Mutating a minibinder against a Drosophila SWIM-type domain-containing protein

The binder covered a largely helical surface of a SWIM-type domain-containing protein from Drosophila. A helix near the target's N terminus presented glutamates and leucines, a later helix added more leucines and an arginine, and neighbouring loops supplied polar and aromatic side chains. None of these binders was made or tested, so all structures and binding effects are predictions.

Target sequence: MFITAERAELFIELSALLGEDLLERALRLLDEWSFIIYYTADRLRSIAELSSKRNLAHVVRVVPGVNYCKCRYFQRCVLQLTDKEEGVEEGEQQDQDINRSNQVSFTCEHVLAQRLHWLLNLEPRAQILTLDQFRYFHNDFYED

Starting binder sequence: SSADVARYLREKLIGAYNNSKSEEEFKREFERLVREWRRMGISERLIELLRFLYEFLADLFRN

Computed backbone of the complex, before any changes:
């Protein structure tokens, strides 16, 4: 991945907004993981697959443009942000949870890395799947 | 400092999300924040980064 001086300044600002740890993890994925995009035959739906070069069994799938991941960090740190479900029962008390310096996050490193990969015009490998293959990957995205 | 400004803006964005009950309400609040930030002299570059983060939160209403 090539980073210009202008891009380096943007990453400094982004680090301040997202937290240094999250951005570092996402940048490490961009450097150390392989990215492939799978499309349906009509090209209308896609799913991205991120694969660890260090551990080939370690695979994470995200849907481009969708802020969701089944990884533990997303479930614990991102969905907790939304998981005040009708937490309006005593919702004013919930302000304290938001302000408790908890580690609330906008997204996980996998979604962030995939979106950065796209925004930085890094060219992923692309593959067309049959409908059955795509359904299999799509079910894995939400469930295991 | 620049990091202090970023943290302040982040907290405002998260607060708007938490106080909104719908994506439409959140969008309106975000647009109000953007206008306020422009009046405060916040750079367009930083506002675009905050829009990038806004989209992550807005997407959560669609789950």
């Amino acid at each position: 991945m090539f980073i210009t001086a202008e891009r380096a300044e943007l990453f400094i600002e982004l680090s301040a907004l997202l937290g240094e740890d999250l951005l570092e993890r996402a940048l490490r994925l961009l450097d150390e993981w392989s990215f492939i995009i799978y499309y349906t035959a009509d090209r209308l739906r896609s799913i991205a697959e991120l694969s660890s070069k260090r551990n080939l069994a370690h695979v994470v799938r995200v849907v481009p443009g969708v802020n969701y991941c089944k990884c533990r960090y997303f479930q614990r740190c991102v969905l907790q942000l939304t998981d005040k479900e009708e937490g309006v029962e005593e919702g004013e008390q919930q302000d304290q949870d938001i302000n408790r310096s908890n580690q609330v996050s906008f997204t996980c490193e996998h979604v962030l890395a995939q979106r950065l990969h796209w925004l930085l015009n890094l060219e992923p490998r692309a593959q067309i799947l049959t409908l059955d293959q795509f359904r299999y990957f799509h079910n894995d995205f939400y469930e295991d | 400092s620049s990091a202090d400004v970023a943290r302040y803006l982040r907290e405002k964005l998260i607060g708007a999300y938490n106080n909104s009950k719908s994506e439409e309400e959140f969008k309106r609040e975000f647009e109000r924040l953007v206008r306020e930030w422009r009046r405060m002299g916040i750079s367009e570059r930083l506002i675009e980064l905050l829009r990038f983060l806004y989209e992550f939160l807005a997407d959560l209403f669609r789950n």

The 63-residue binder faced the target with helices 1 and 3. Each variant was built on the current lead, initially the starting design, and compared with it.

K to R at position 27 gave higher predicted affinity, and this variant became the current lead. Neither side chain at this helix 2 position made steady contact with the target. Binder N63 gained a hydrogen bond to the backbone of target N67, but the contacts did not explain how the mutation caused this.

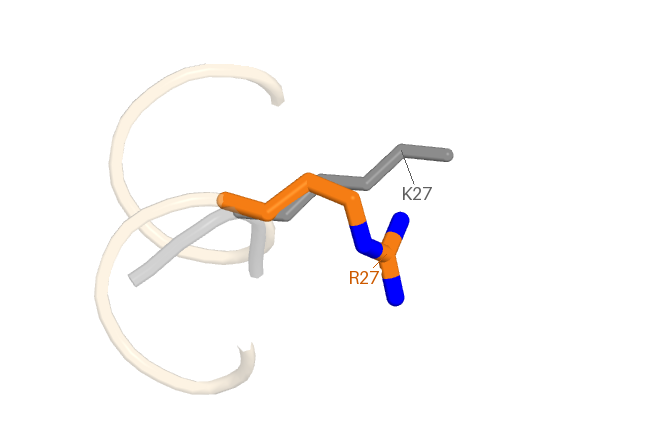
K to R at position 27, with the old side chain gray and the new one orange; target residues, blue in other close-ups, are too distant to appear. Each close-up shows one of several predicted models, with close polar atoms joined by dashes; the text follows the consensus of the predictions, so the two can differ.

With F to R at position 52, computed binding went down sharply. The helix 3 phenylalanine had rested against target L112, R115 and L119, whereas the variant could not be placed reliably. A positive charge was probably unwelcome between leucines and beside another arginine.

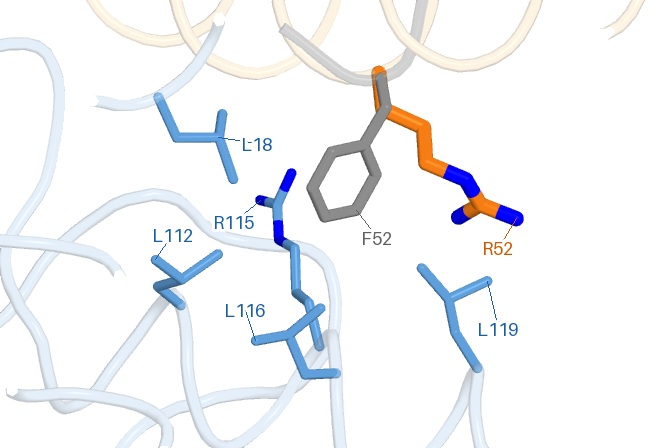
F to R at position 52, overlaid on the earlier pose beside target L112, R115 and L119.

A to I at position 3, R to P at position 45 and L to Q at position 49 were together predicted to be very harmful. Binder A3 had only grazed the target, while binder R45 had paired with target E13 and binder L49 had touched target L10, L14 and L17. No dependable pose emerged. Proline may have disrupted helix 3, or glutamine may have suited the leucines poorly, but these effects were not separated.

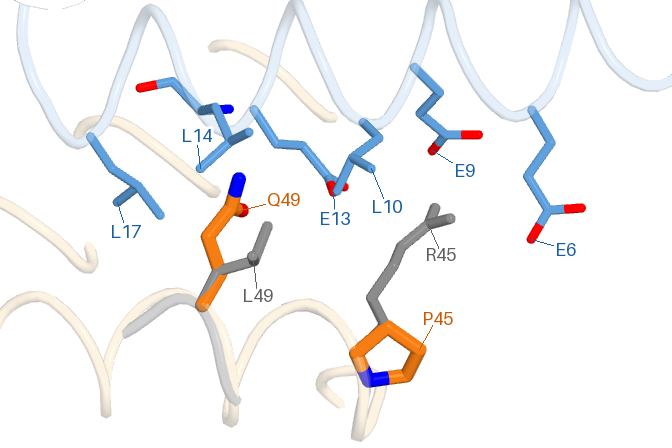
L to Q at position 49 and R to P at position 45, overlaid on the earlier pose near target L10, E13, L14 and L17.

L to F at position 49 was expected to reduce affinity greatly. The ring kept the contacts with target L10, L14 and L17 and added E13, but binder N63 lost its hydrogen bond. Hydrophobicity alone seemed insufficient here, perhaps because the larger ring shifted the helix.

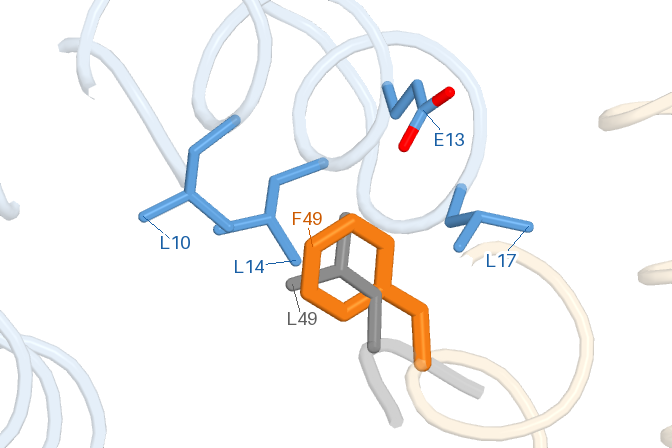
L to F at position 49, with target L10, E13, L14 and L17.

After D to S at position 59, predicted affinity was much lower. The aspartate, late in helix 3, had lain against target N67 and formed a salt bridge with target R115. Neutral serine cannot replace that charge pair, which may be why the variant had no well-defined placement.

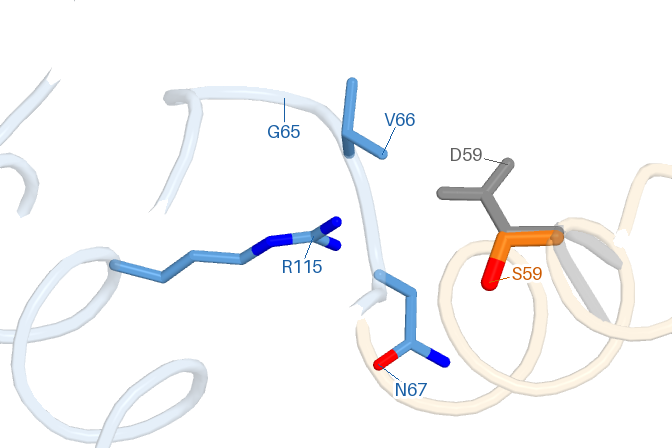
D to S at position 59, overlaid on the earlier pose near target N67 and R115.

L to A at position 50 was predicted to be helpful and was carried forward. This helix 3 position gave up most of its contact with target L17. Binder S2 and A6 now reached target E13, and binder R10 hydrogen-bonded to the backbone of target L18. Meanwhile, binder A6 and L49 left target L17, and binder N63 lost its hydrogen bond. The smaller side chain may have let the helices settle into a better overall fit.

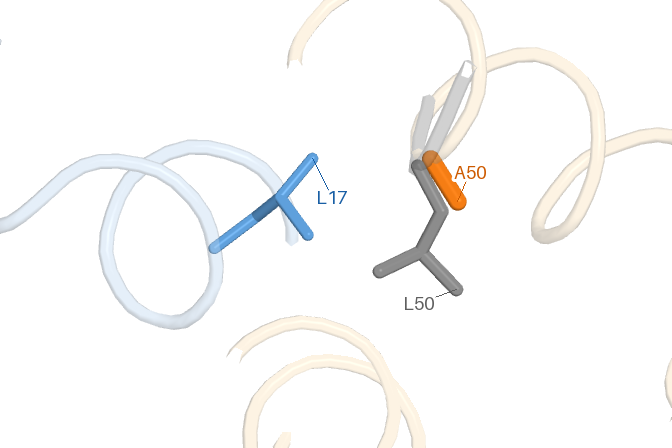
L to A at position 50, with target L17.

A to W at position 50 sent computed binding steeply down. Alanine had just brushed target L17, and with tryptophan the binder's location became uncertain. The ranking of alanine over leucine over tryptophan suggested that space here was limited.

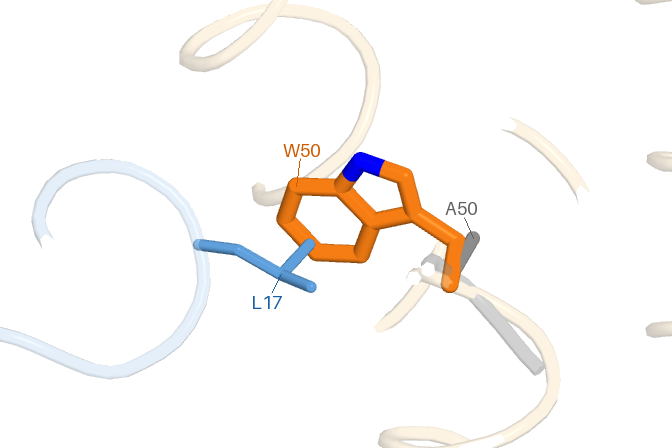
A to W at position 50, overlaid on the earlier pose beside target L17.

Combining R to D at position 7, L to F at position 9 and R to F at position 45 made predicted affinity far lower. In helix 1, position 7 lost its contact with target A16, while position 9 still only skimmed target L17. Position 45 traded its salt bridge for packing against target E9, L10 and E13. Removing positive charge near those glutamates might have hurt, though no single mutation could be blamed.

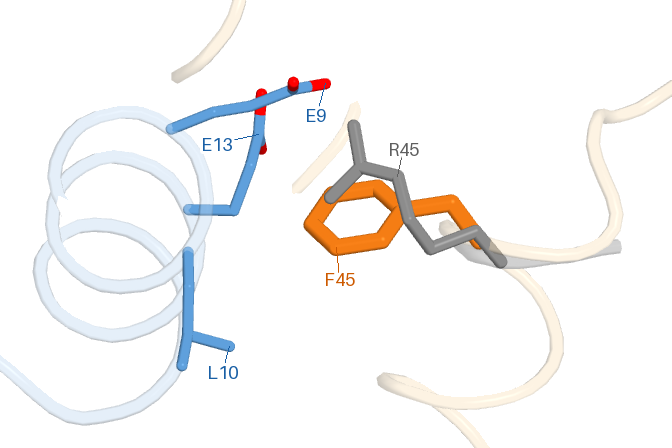
R to F at position 45, with target E9, L10 and E13.

R to S at position 10 left computed binding about the same, and the current lead stayed. The helix 1 arginine had hydrogen-bonded to the backbones of target L17, L18 and N102. Serine kept only the bond and packing with L17, so the other bonds apparently added little net benefit.

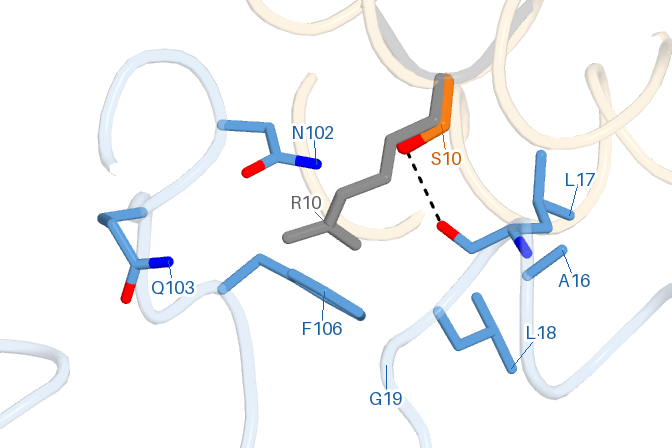
R to S at position 10, with target L17, L18, N102 and their neighbours.

R to S at position 45 was predicted to be harmless but offered no gain, and was not kept. The salt bridge with target E13 disappeared, and serine made no lasting contact. Charge pairs compete with water and can contribute little, so losing this one was probably not enough to explain either triple variant involving this position.

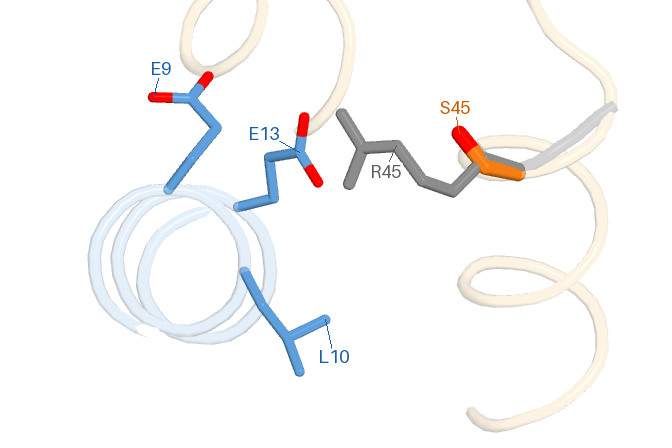
R to S at position 45, with target E9, L10 and E13.

I to F at position 14, N to K at position 18 and L to Y at position 53 were jointly expected to enhance affinity, and all entered the current lead. In helix 3, tyrosine retained leucine's contacts with target L17, L18 and F106. In helix 1, positions 14 and 18 left target V104 for R100, which the lysine lay against and the phenylalanine scarcely reached. Binder Y17 gained hydrogen bonds with target R100 and Q103, while binder R10 lost its bonds to the target backbone. Fuller packing by tyrosine or better engagement of the loop could have been responsible, but neither was isolated.

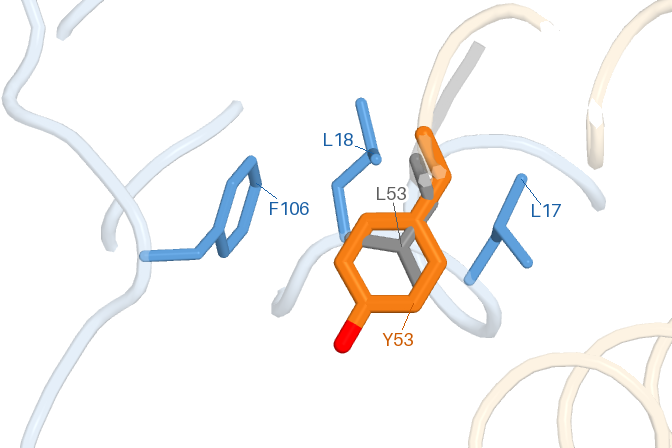
L to Y at position 53, with target L17, L18 and F106.

With R to E at position 10, Y to Q at position 17 and L to R at position 49, computed binding fell a long way. The original side chains had contacted target L17, the R100 and Q103 loop, and L10 and L14, respectively. The variant yielded no trustworthy pose. Placing arginine among leucines was one plausible cause, alongside losing the tyrosine's loop contacts.

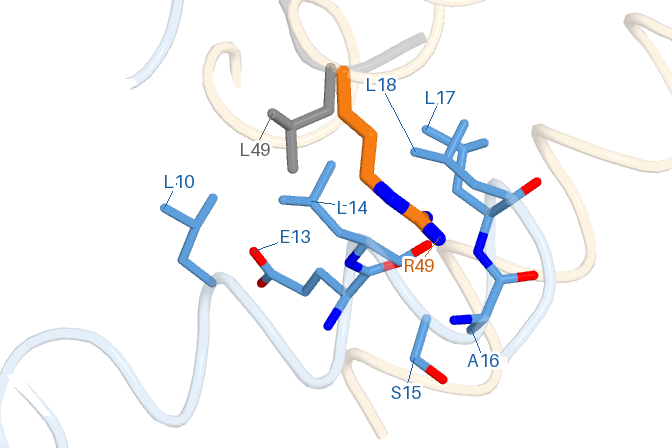
L to R at position 49, overlaid on the earlier pose near target L10, E13, L14 and L17.

S to A at position 2 left predicted affinity essentially unchanged, so serine stayed. Alanine, at the start of helix 1, still touched target E13 but lost the hydrogen bonds to target E9 and E13. Those bonds appeared dispensable.

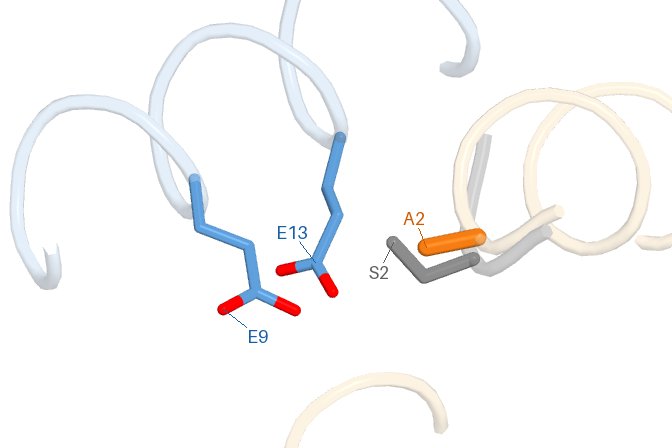
S to A at position 2, with target E9 and E13.

F to W at position 52 was predicted to be strongly harmful. Tryptophan remained against target L112, R115, L116 and L119 and exchanged L18 for L14. Binder L57 and D59 gained contacts, while binder S2, A6 and R45 each lost some. The larger ring may have tilted the binder, although the contacts did not clearly explain so large an effect.

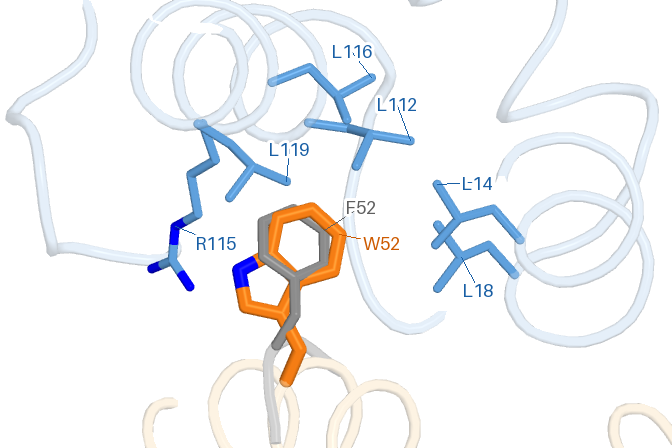
F to W at position 52, with target L14, L18, L112, R115, L116 and L119.

For A to W at position 6, predicted affinity was much lower. The helix 1 alanine had nestled against target E13, A16 and L17, and the variant could not be positioned with confidence. Tryptophan probably did not fit where the helices approached so closely.

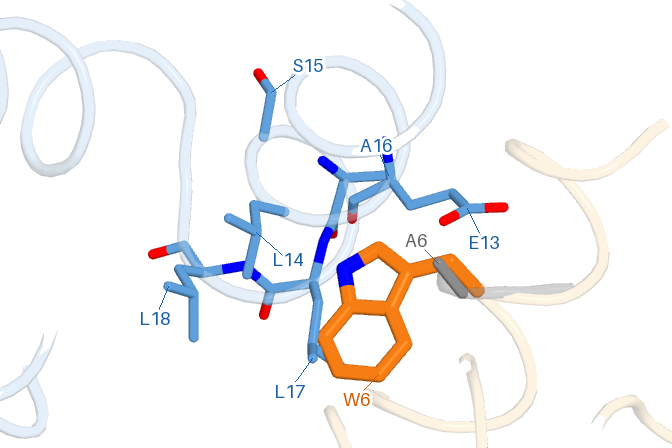
A to W at position 6, overlaid on the earlier pose near target E13, A16 and L17.

S to N at position 2, K to Q at position 18 and F to A at position 52 were together expected to reduce affinity severely. Binder S2 had bonded to target E9 and E13, binder K18 had touched target R100, and binder F52 had sat among target L18, L112, R115, L116 and L119. No reliable complex resulted. Removing the ring was a likely cause, given that position's sensitivity, but the other mutations may have contributed.

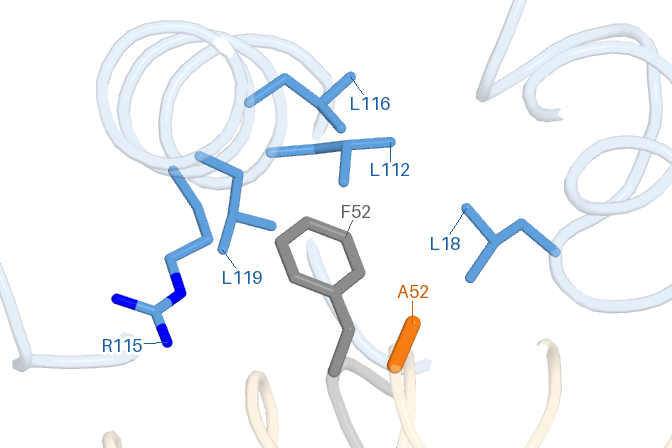
F to A at position 52, with target L18, L112, R115, L116 and L119.

The best design overall carried K to R at position 27, L to A at position 50, I to F at position 14, N to K at position 18 and L to Y at position 53. Its predicted affinity was far higher than the starting design's, and its interface was modelled with confidence.

Final binder sequence: SSADVARYLREKLFGAYKNSKSEEEFRREFERLVREWRRMGISERLIELARFYYEFLADLFRN

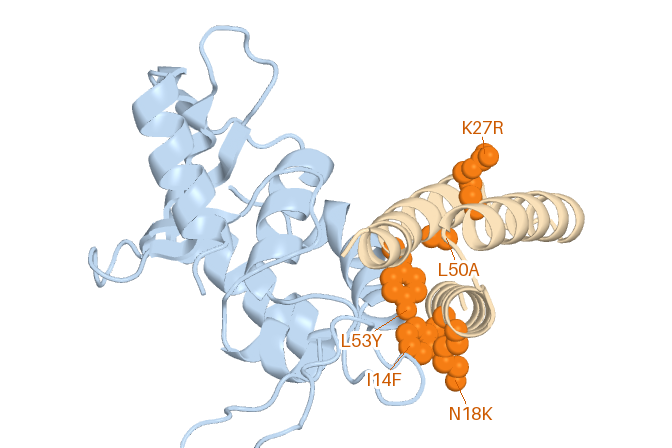
The final complex, with the target pale blue, the binder pale orange and side chains that differ from the start as orange spheres.

For this target, the predictions favored a closely fitted hydrophobic face on binder helix 3. That meant leucine at position 49 against target L10 and L14, and phenylalanine at position 52 among the leucines around target R115. Binder Y53, F56 and L60 extended this face over target F106, although the last two were never varied. Aspartate at position 59, paired with target R115, was strongly preferred to serine, and alanine suited positions 6 and 50 near target L17.

Binder F14, K18 and Y53 were favored as a group, accompanied by contacts from binder Y17 to the target's R100 loop, while binder R27 helped for no clear reason. The polar contacts at binder positions 2, 10 and 45 could be trimmed one position at a time with little predicted cost. The changes to avoid were bulk at positions 6 and 50, larger aromatic side chains at 49 and 52, loss of the negative charge at 59, and positive charge at 52 and probably at 49.